# Substitutions in a nanobody against a SnoaL-like protein

The target was a SnoaL-like domain-containing protein from Actinomycetospora.

Target sequence: MSSSEAVAVARRLYEGFAARDTAAIGAMLHPEVRVYQAGDLPWAGTYEGPAGVGEFLRALLGHVDPRVEIVDLFAAGDAVVQIGRSRGKALATGRPFDASEVHVLRIRDGLVARFEAFVDVAAFRRALS

Starting nanobody, numbered sequentially along the chain: EVKLVESGGGLVQPGGSLRLSCAASGSSSPLFRMGWYRQTPGKQRDLVADILDDGGTRYGDSVKGRFTISRDNTKNTVYLQMNSLKPEDTAVYYCYGIELLGGAYWGQGTQVTVSS

The two are predicted to dock like this:
Amino acid sequence: MSSSEAVAVARRLYEGFAARDTAAIGAMLHPEVRVYQAGDLPWAGTYEGPAGVGEFLRALLGHVDPRVEIVDLFAAGDAVVQIGRSRGKALATGRPFDASEVHVLRIRDGLVARFEAFVDVAAFRRALS
Amino acid sequence: EVKLVESGGGLVQPGGSLRLSCAASGSSSPLFRMGWYRQTPGKQRDLVADILDDGGTRYGDSVKGRFTISRDNTKNTVYLQMNSLKPEDTAVYYCYGIELLGGAYWGQGTQVTVSS
Repeated sequence: MSSSEAVAVARRLYEGFAARDTAAIGAMLHPEVRVYQAGDLPWAGTYEGPAGVGEFLRALLGHVDPRVEIVDLFAAGDAVVQIGRSRGKALATGRPFDASEVHVLRIRDGLVARFEAFVDVAAFRRALS
Repeated sequence: EVKLVESGGGLVQPGGSLRLSCAASGSSSPLFRMGWYRQTPGKQRDLVADILDDGGTRYGDSVKGRFTISRDNTKNTVYLQMNSLKPEDTAVYYCYGIELLGGAYWGQGTQVTVSS
């Protein structure tokens, strides 16, 4: 798979997420997909398989209503890197957040096999308080 | 629990054809995605083909134009028509199925051997 094809897969994932289109997201998942969210957040940790992605999305969207702004999306070796911002409000408090973020994705067989998220945890924690 | 059962493997000469079937039981609705991976000893599993419940298909590069995947949602069954078979298609073919943001399941595998 070429780097441009891998970036295109990642871009479609973000489009699906922006639309909250669970079928589009699900269609892009490798059966052995793994999600990792770094940081001390209620949706942190490791999630295995398509069911794990469902658990991750439920935990995330159960706490915050984020919109992702992609600043850069590019291939780096066998990874696709997203640099951007996550903006929105915490559901329980109504407080806004605007957090810098980096995602590292790995694409296998044209599907998302790894998704690792690294964010400005303090920005989220201020909103969740 | 969802169970997947493959059938239709066997021995065939180069240039021949086989049709694989995989039936899912234990699910009240069609699986979101069904298909096959294949594996030769000592190698990773490679995508052969898969198909979404709405009919969208994907094929591995080495099988495009030779293999056709289809499904019957009323029987929760997926089919792989394999034409123009080559010795390099020899492998164990594993059926798999995925529920939408849910479980992922694998069959026991069926041997396909392409040899003179």

All structures and binding outcomes here were computed, not measured.

## 1. Y96R and A104P

Carrying Y96R and A104P, the binder was predicted to attach far less firmly than the starting design. In CDR3, Y96 had rested against target P31, while A104 had grazed target P31 and P50. The variant could not be placed reliably. A charge beside a nonpolar proline ring or a stiffened loop could each have been responsible. The starting design remained the running best.

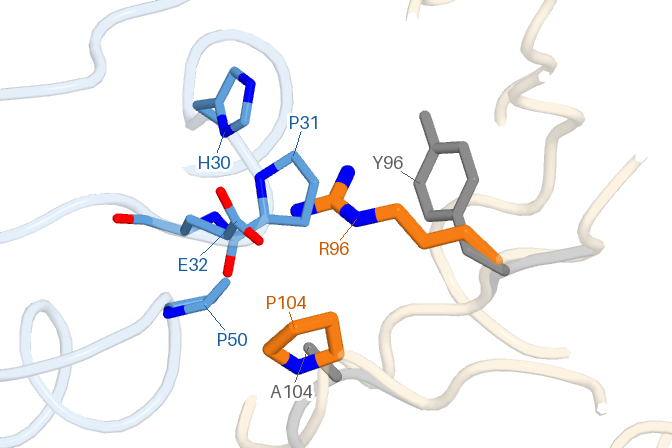
Y96R and A104P, laid onto the earlier design's pose near target H30, P31, E32 and P50, with old side chains gray, new ones orange and target residues blue. The close-ups each come from a single predicted structure, whose polar contacts are dashed; the text follows the consensus of the predictions, so the two can differ.

## 2. G56S, Y96L and G102S

The G56S, Y96L and G102S variant's predicted affinity increased greatly, and it became the running best. CDR2 position 56 had no stable target contact before or after. In CDR3, L96 kept the tyrosine's contact with target P31, while S102 only brushed target P50 and A51, losing the glycine's backbone hydrogen bond to A51.

Elsewhere, binder R33 left target A27 to hydrogen-bond with the L29 backbone. Target D109 gained a hydrogen bond from the backbone of binder L47, lost one from binder R58, and came near the like charge of binder D46. Leucine may have let the interface settle differently, but no substitution could be credited alone.

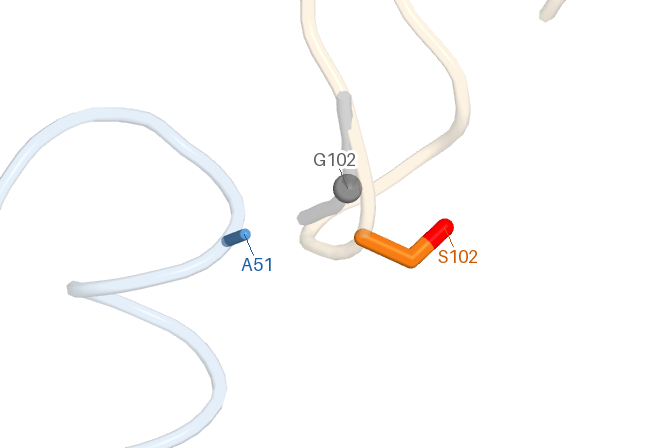
G102S beside target A51.

## 3. L52W and L100N

With L52W and L100N made, binding was expected to be far poorer than for the running best. L52 in CDR2 had skimmed target A27, and L100 in CDR3 had lain against target T22 and A23. No dependable bound arrangement emerged. Tryptophan may have crowded this helix, or polar asparagine may have suited its small methyl-bearing side chains poorly. Neither was kept.

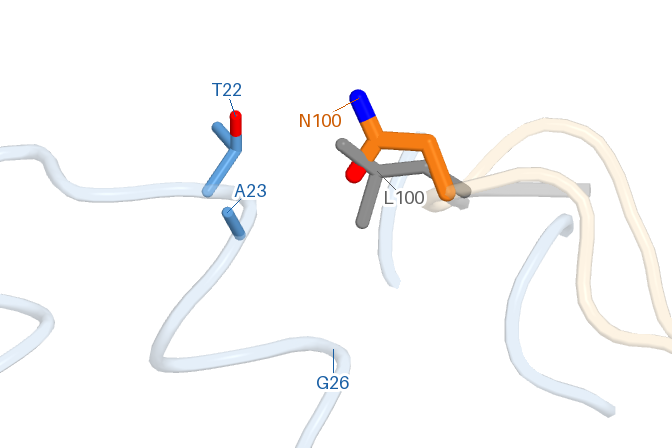
L100N with target T22, A23 and G26.

## 4. G103P

Carrying G103P, the binder was predicted to hold the target far less firmly, and the substitution was dropped. G103 in CDR3 had made only glancing contact with target A51, yet the variant's position on the target became uncertain. That small contact hardly explained the loss. Proline restricts the backbone and removes its amide hydrogen, so it probably disturbed the loop's shape.

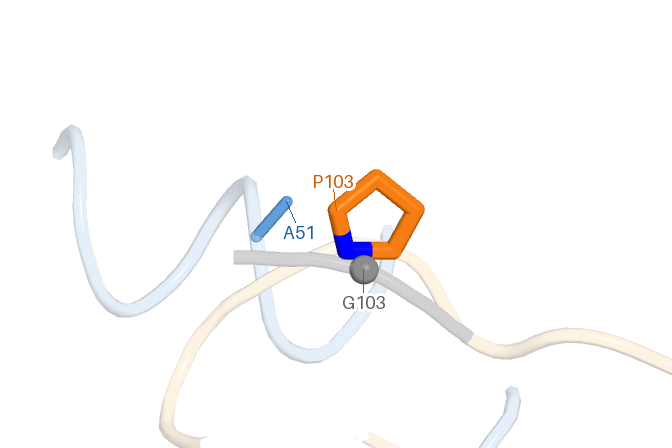
G103P beside target A51.

## 5. F32Y, S102H and A104M

The F32Y, S102H and A104M variant's computed affinity decreased sharply, leaving the running best unchanged. F32 in CDR1 had covered target A23, G26 and A27, a patch of small residues suited to a flat ring. In CDR3, S102 had brushed target P50 and A51, and A104 had sat against P50. No convincing complex was obtained, so the added hydroxyl and both bulkier side chains remained possible causes.

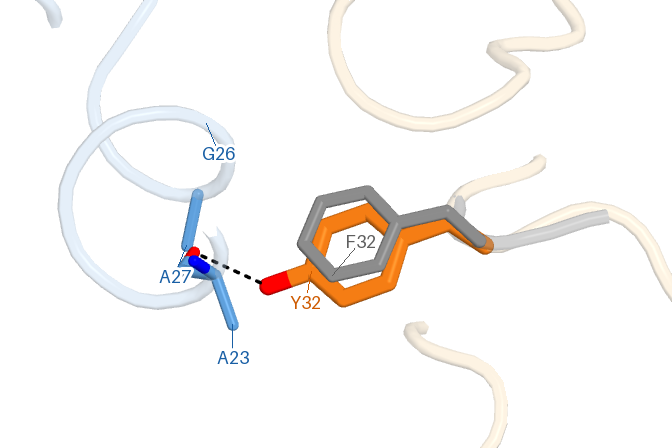
F32Y with target A23, G26 and A27.

## 6. L96F

With L96F made, binding was expected to be far poorer, so leucine stayed. L96 in CDR3 had pressed against target P31, whereas the phenylalanine variant had no reliable placement. Both side chains are hydrophobic, which suggested that shape mattered: a rigid ring may have fitted here less well than a smaller, branched chain.

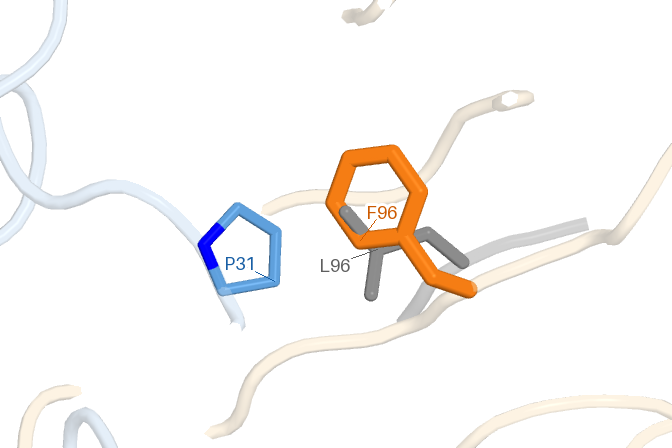
L96F beside target P31.

## 7. R33T

Carrying R33T, the binder was predicted to attach much less firmly, and the substitution was discarded. R33 in CDR1 had donated a hydrogen bond to the backbone of target L29. With threonine, the binding geometry was unresolved. Threonine can also donate a hydrogen bond, but it is uncharged and was probably too short to reach.

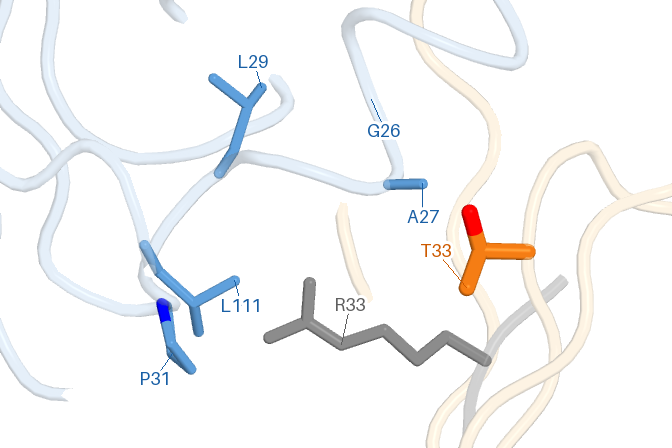
R33T with target G26, A27, L29, P31 and L111.

## 8. R33A, L52S and L101F

The R33A, L52S and L101F variant's modelled affinity fell steeply, and the running best stood. Alanine removed the CDR1 side chain that had bonded to target L29, serine replaced a CDR2 leucine lightly touching target A27, and phenylalanine replaced a CDR3 leucine nestled against target T22 and V53. The new contacts could not be trusted. Given trial 7, shortening residue 33 might have sufficed to cause the loss.

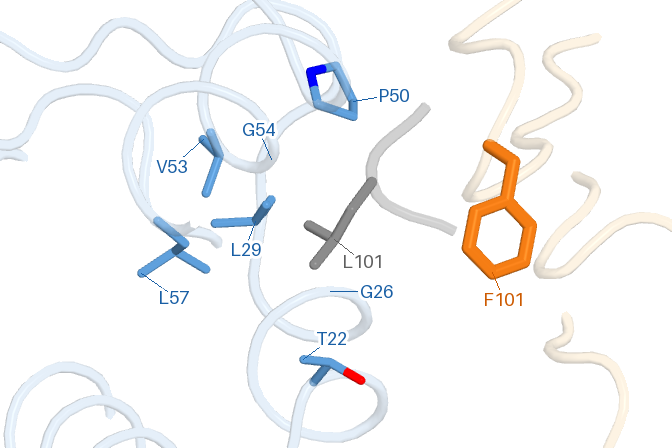
L101F, laid onto the earlier design's pose near target T22, G26, V53 and G54.

## 9. L100M

With L100M made, binding was expected to be poorer, and leucine was retained. Methionine met target T22 and A23 just as this CDR3 leucine had. Binder R33 even gained a hydrogen bond to the target G26 backbone, and binder L52 settled against target A27. These contacts did not explain the decline, although ordering a more flexible side chain may have carried a cost.

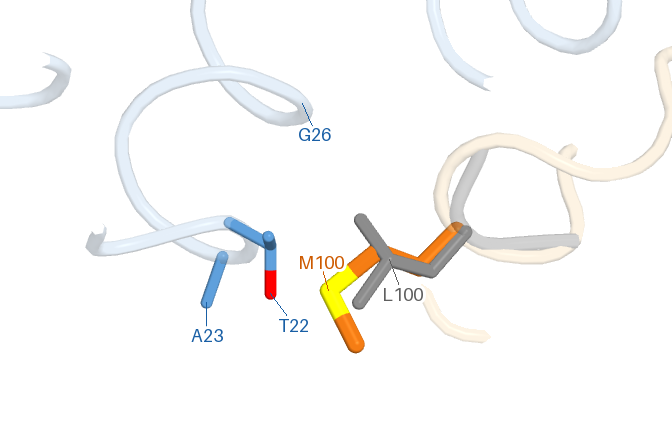
L100M with target T22, A23 and G26.

## 10. L96M, L101S and G103K

Carrying L96M, L101S and G103K in CDR3, the binder was predicted to attach far less firmly, and none was kept. M96 still lay against target P31, and K103, like glycine, only grazed target A51. S101, however, lost target V53 and scarcely reached T22.

Binder S102 gained a backbone hydrogen bond with target A51, and binder A104 gained contact with target P31. Lost hydrophobic packing at position 101 seemed the likeliest cause of the decline, though it was not isolated.

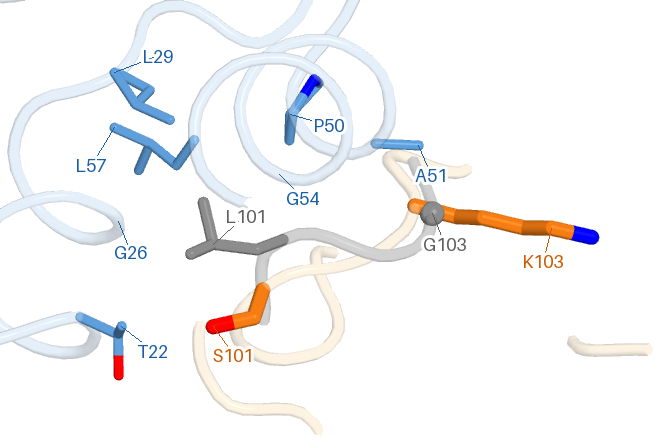
L101S and G103K with target T22, G26, P50, A51 and G54.

## 11. I98R, L101F and S102T

The I98R, L101F and S102T variant's predicted affinity decreased greatly, so the running best stayed. In CDR3, I98 had spanned target P31 and P50, L101 had contacted target T22 and V53, and S102 had skimmed target P50 and A51. No credible bound orientation was found. Arginine may have brought charge between the nonpolar prolines, and phenylalanine may have been too bulky, but their effects could not be separated from each other or from threonine's.

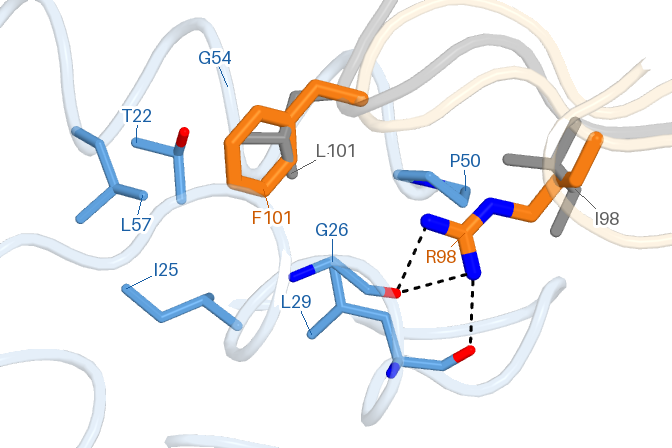
I98R and L101F with target T22, I25, G26, L29 and P50.

## 12. D53N

With D53N made, binding was expected to be better, and this variant became the running best. Neither aspartate nor asparagine at this CDR2 position held a lasting contact with the target, so the contacts offered no explanation. Removing a negative charge at nearly constant size may have helped indirectly, through loop conformation or longer-range electrostatics.

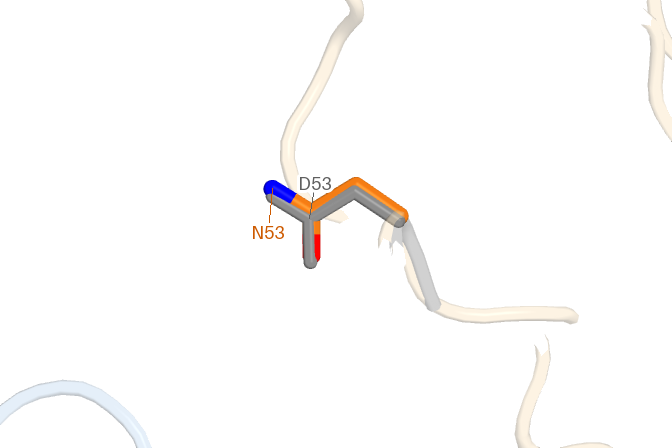
D53N, with no target residue close enough to be drawn.

## 13. R33K and G103D

Carrying R33K and G103D, the binder was predicted to attach more firmly, and both entered the running best. K33 in CDR1 kept arginine's hydrogen bond to the target L29 backbone and also reached that of A27. D103 in CDR3, like glycine, only brushed target A51.

Binder L52 closed onto target A27, and binder S102 formed a backbone-to-backbone hydrogen bond with target A51. Binder R58 moved its hydrogen bond from the backbone of target A27 to that of G110. Lysine's compact charged tip plausibly suited the neighbouring carbonyls, although G103D may also have contributed.

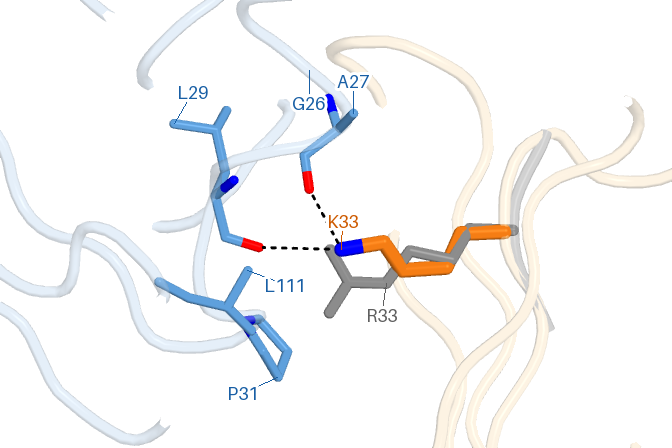
R33K with target G26, A27, L29, P31 and L111.

## 14. L96Y

The L96Y variant's computed affinity decreased, and leucine was retained. Restoring the original CDR3 tyrosine preserved contact with target P31. In the binder's framework, Y37 gained packing and a hydrogen bond with target H30, while Q44 lost both with target R108. The larger ring may have shifted the binder unfavorably. As in trial 6, leucine was preferred to an aromatic residue, though the penalty was smaller here, in a different background.

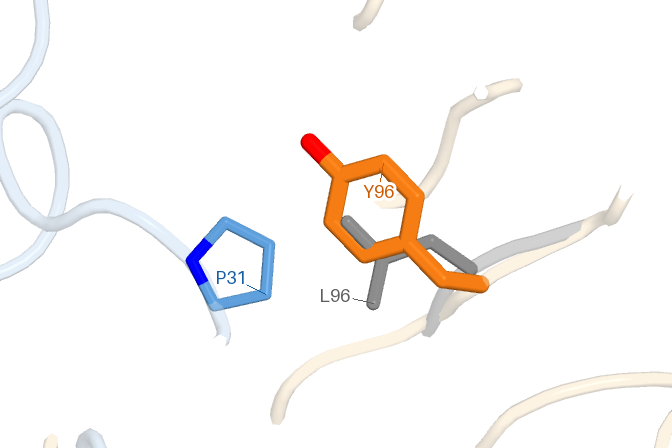
L96Y beside target P31.

## 15. R58F and S102L

With R58F and S102L made, binding was expected to be far poorer, and neither was carried forward. R58 in CDR2 had hydrogen-bonded to the target G110 backbone and lain along L111, while S102 in CDR3 had paired its backbone with that of target A51. The variant's placement was uncertain. Phenylalanine could not supply arginine's hydrogen bond, and leucine may have crowded the loop, so either could have caused the loss.

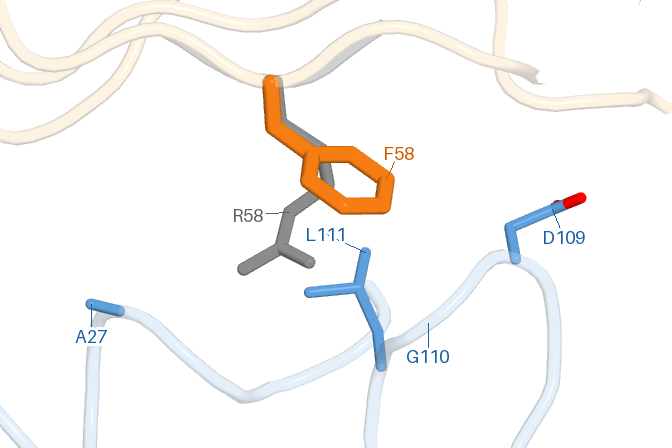
R58F, laid onto the earlier design's pose near target A27, D109, G110 and L111.

## The overall best design

The best design came from trial 13 and carried R33K, D53N, G56S, Y96L, G102S and G103D. It was predicted to bind far better than the starting nanobody, with a confidently modelled interface.

Final sequence: EVKLVESGGGLVQPGGSLRLSCAASGSSSPLFKMGWYRQTPGKQRDLVADILNDGSTRYGDSVKGRFTISRDNTKNTVYLQMNSLKPEDTAVYYCLGIELLSDAYWGQGTQVTVSS

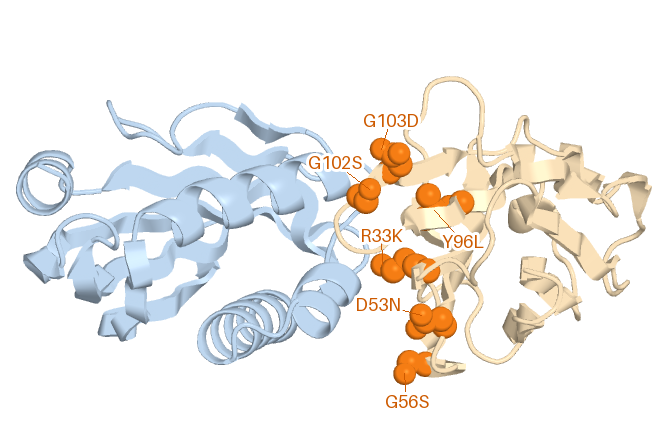
The whole final complex, with the target pale blue, the binder pale orange and side chains that differ from the start as orange spheres.

## What this target wants from a binder

The predictions favored closely fitted nonpolar side chains over the target's prolines and helices. Binder Y37, L96, I98 and W106 gathered around target P31, with I98 also reaching P50. Binder F32, L52 and L100 covered the patch formed by target A23, G26 and A27, while binder L101 met target T22 and V53. Single substitutions supported leucine at 96 and 100; the other preferences rested on contacts or combined changes.

The favored polar contacts largely involved backbone atoms. Long, positively charged donors at binder positions 33 and 58 reached the target backbone, K33 at A27 and L29 and R58 at G110, while the backbone of binder S102 paired with target A51. Framework residues Q44 to L47 engaged target R108 and D109, including a salt bridge from binder D46 to R108. Away from direct contact, asparagine was favored over aspartate at binder position 53.

The predictions argued against aromatic rings at binder position 96, a short side chain at 33, methionine at 100 and proline at 103. Arginine at 96 or 98, serine or phenylalanine at 101, and phenylalanine at 58 also looked unfavorable, though each was tried only alongside other substitutions.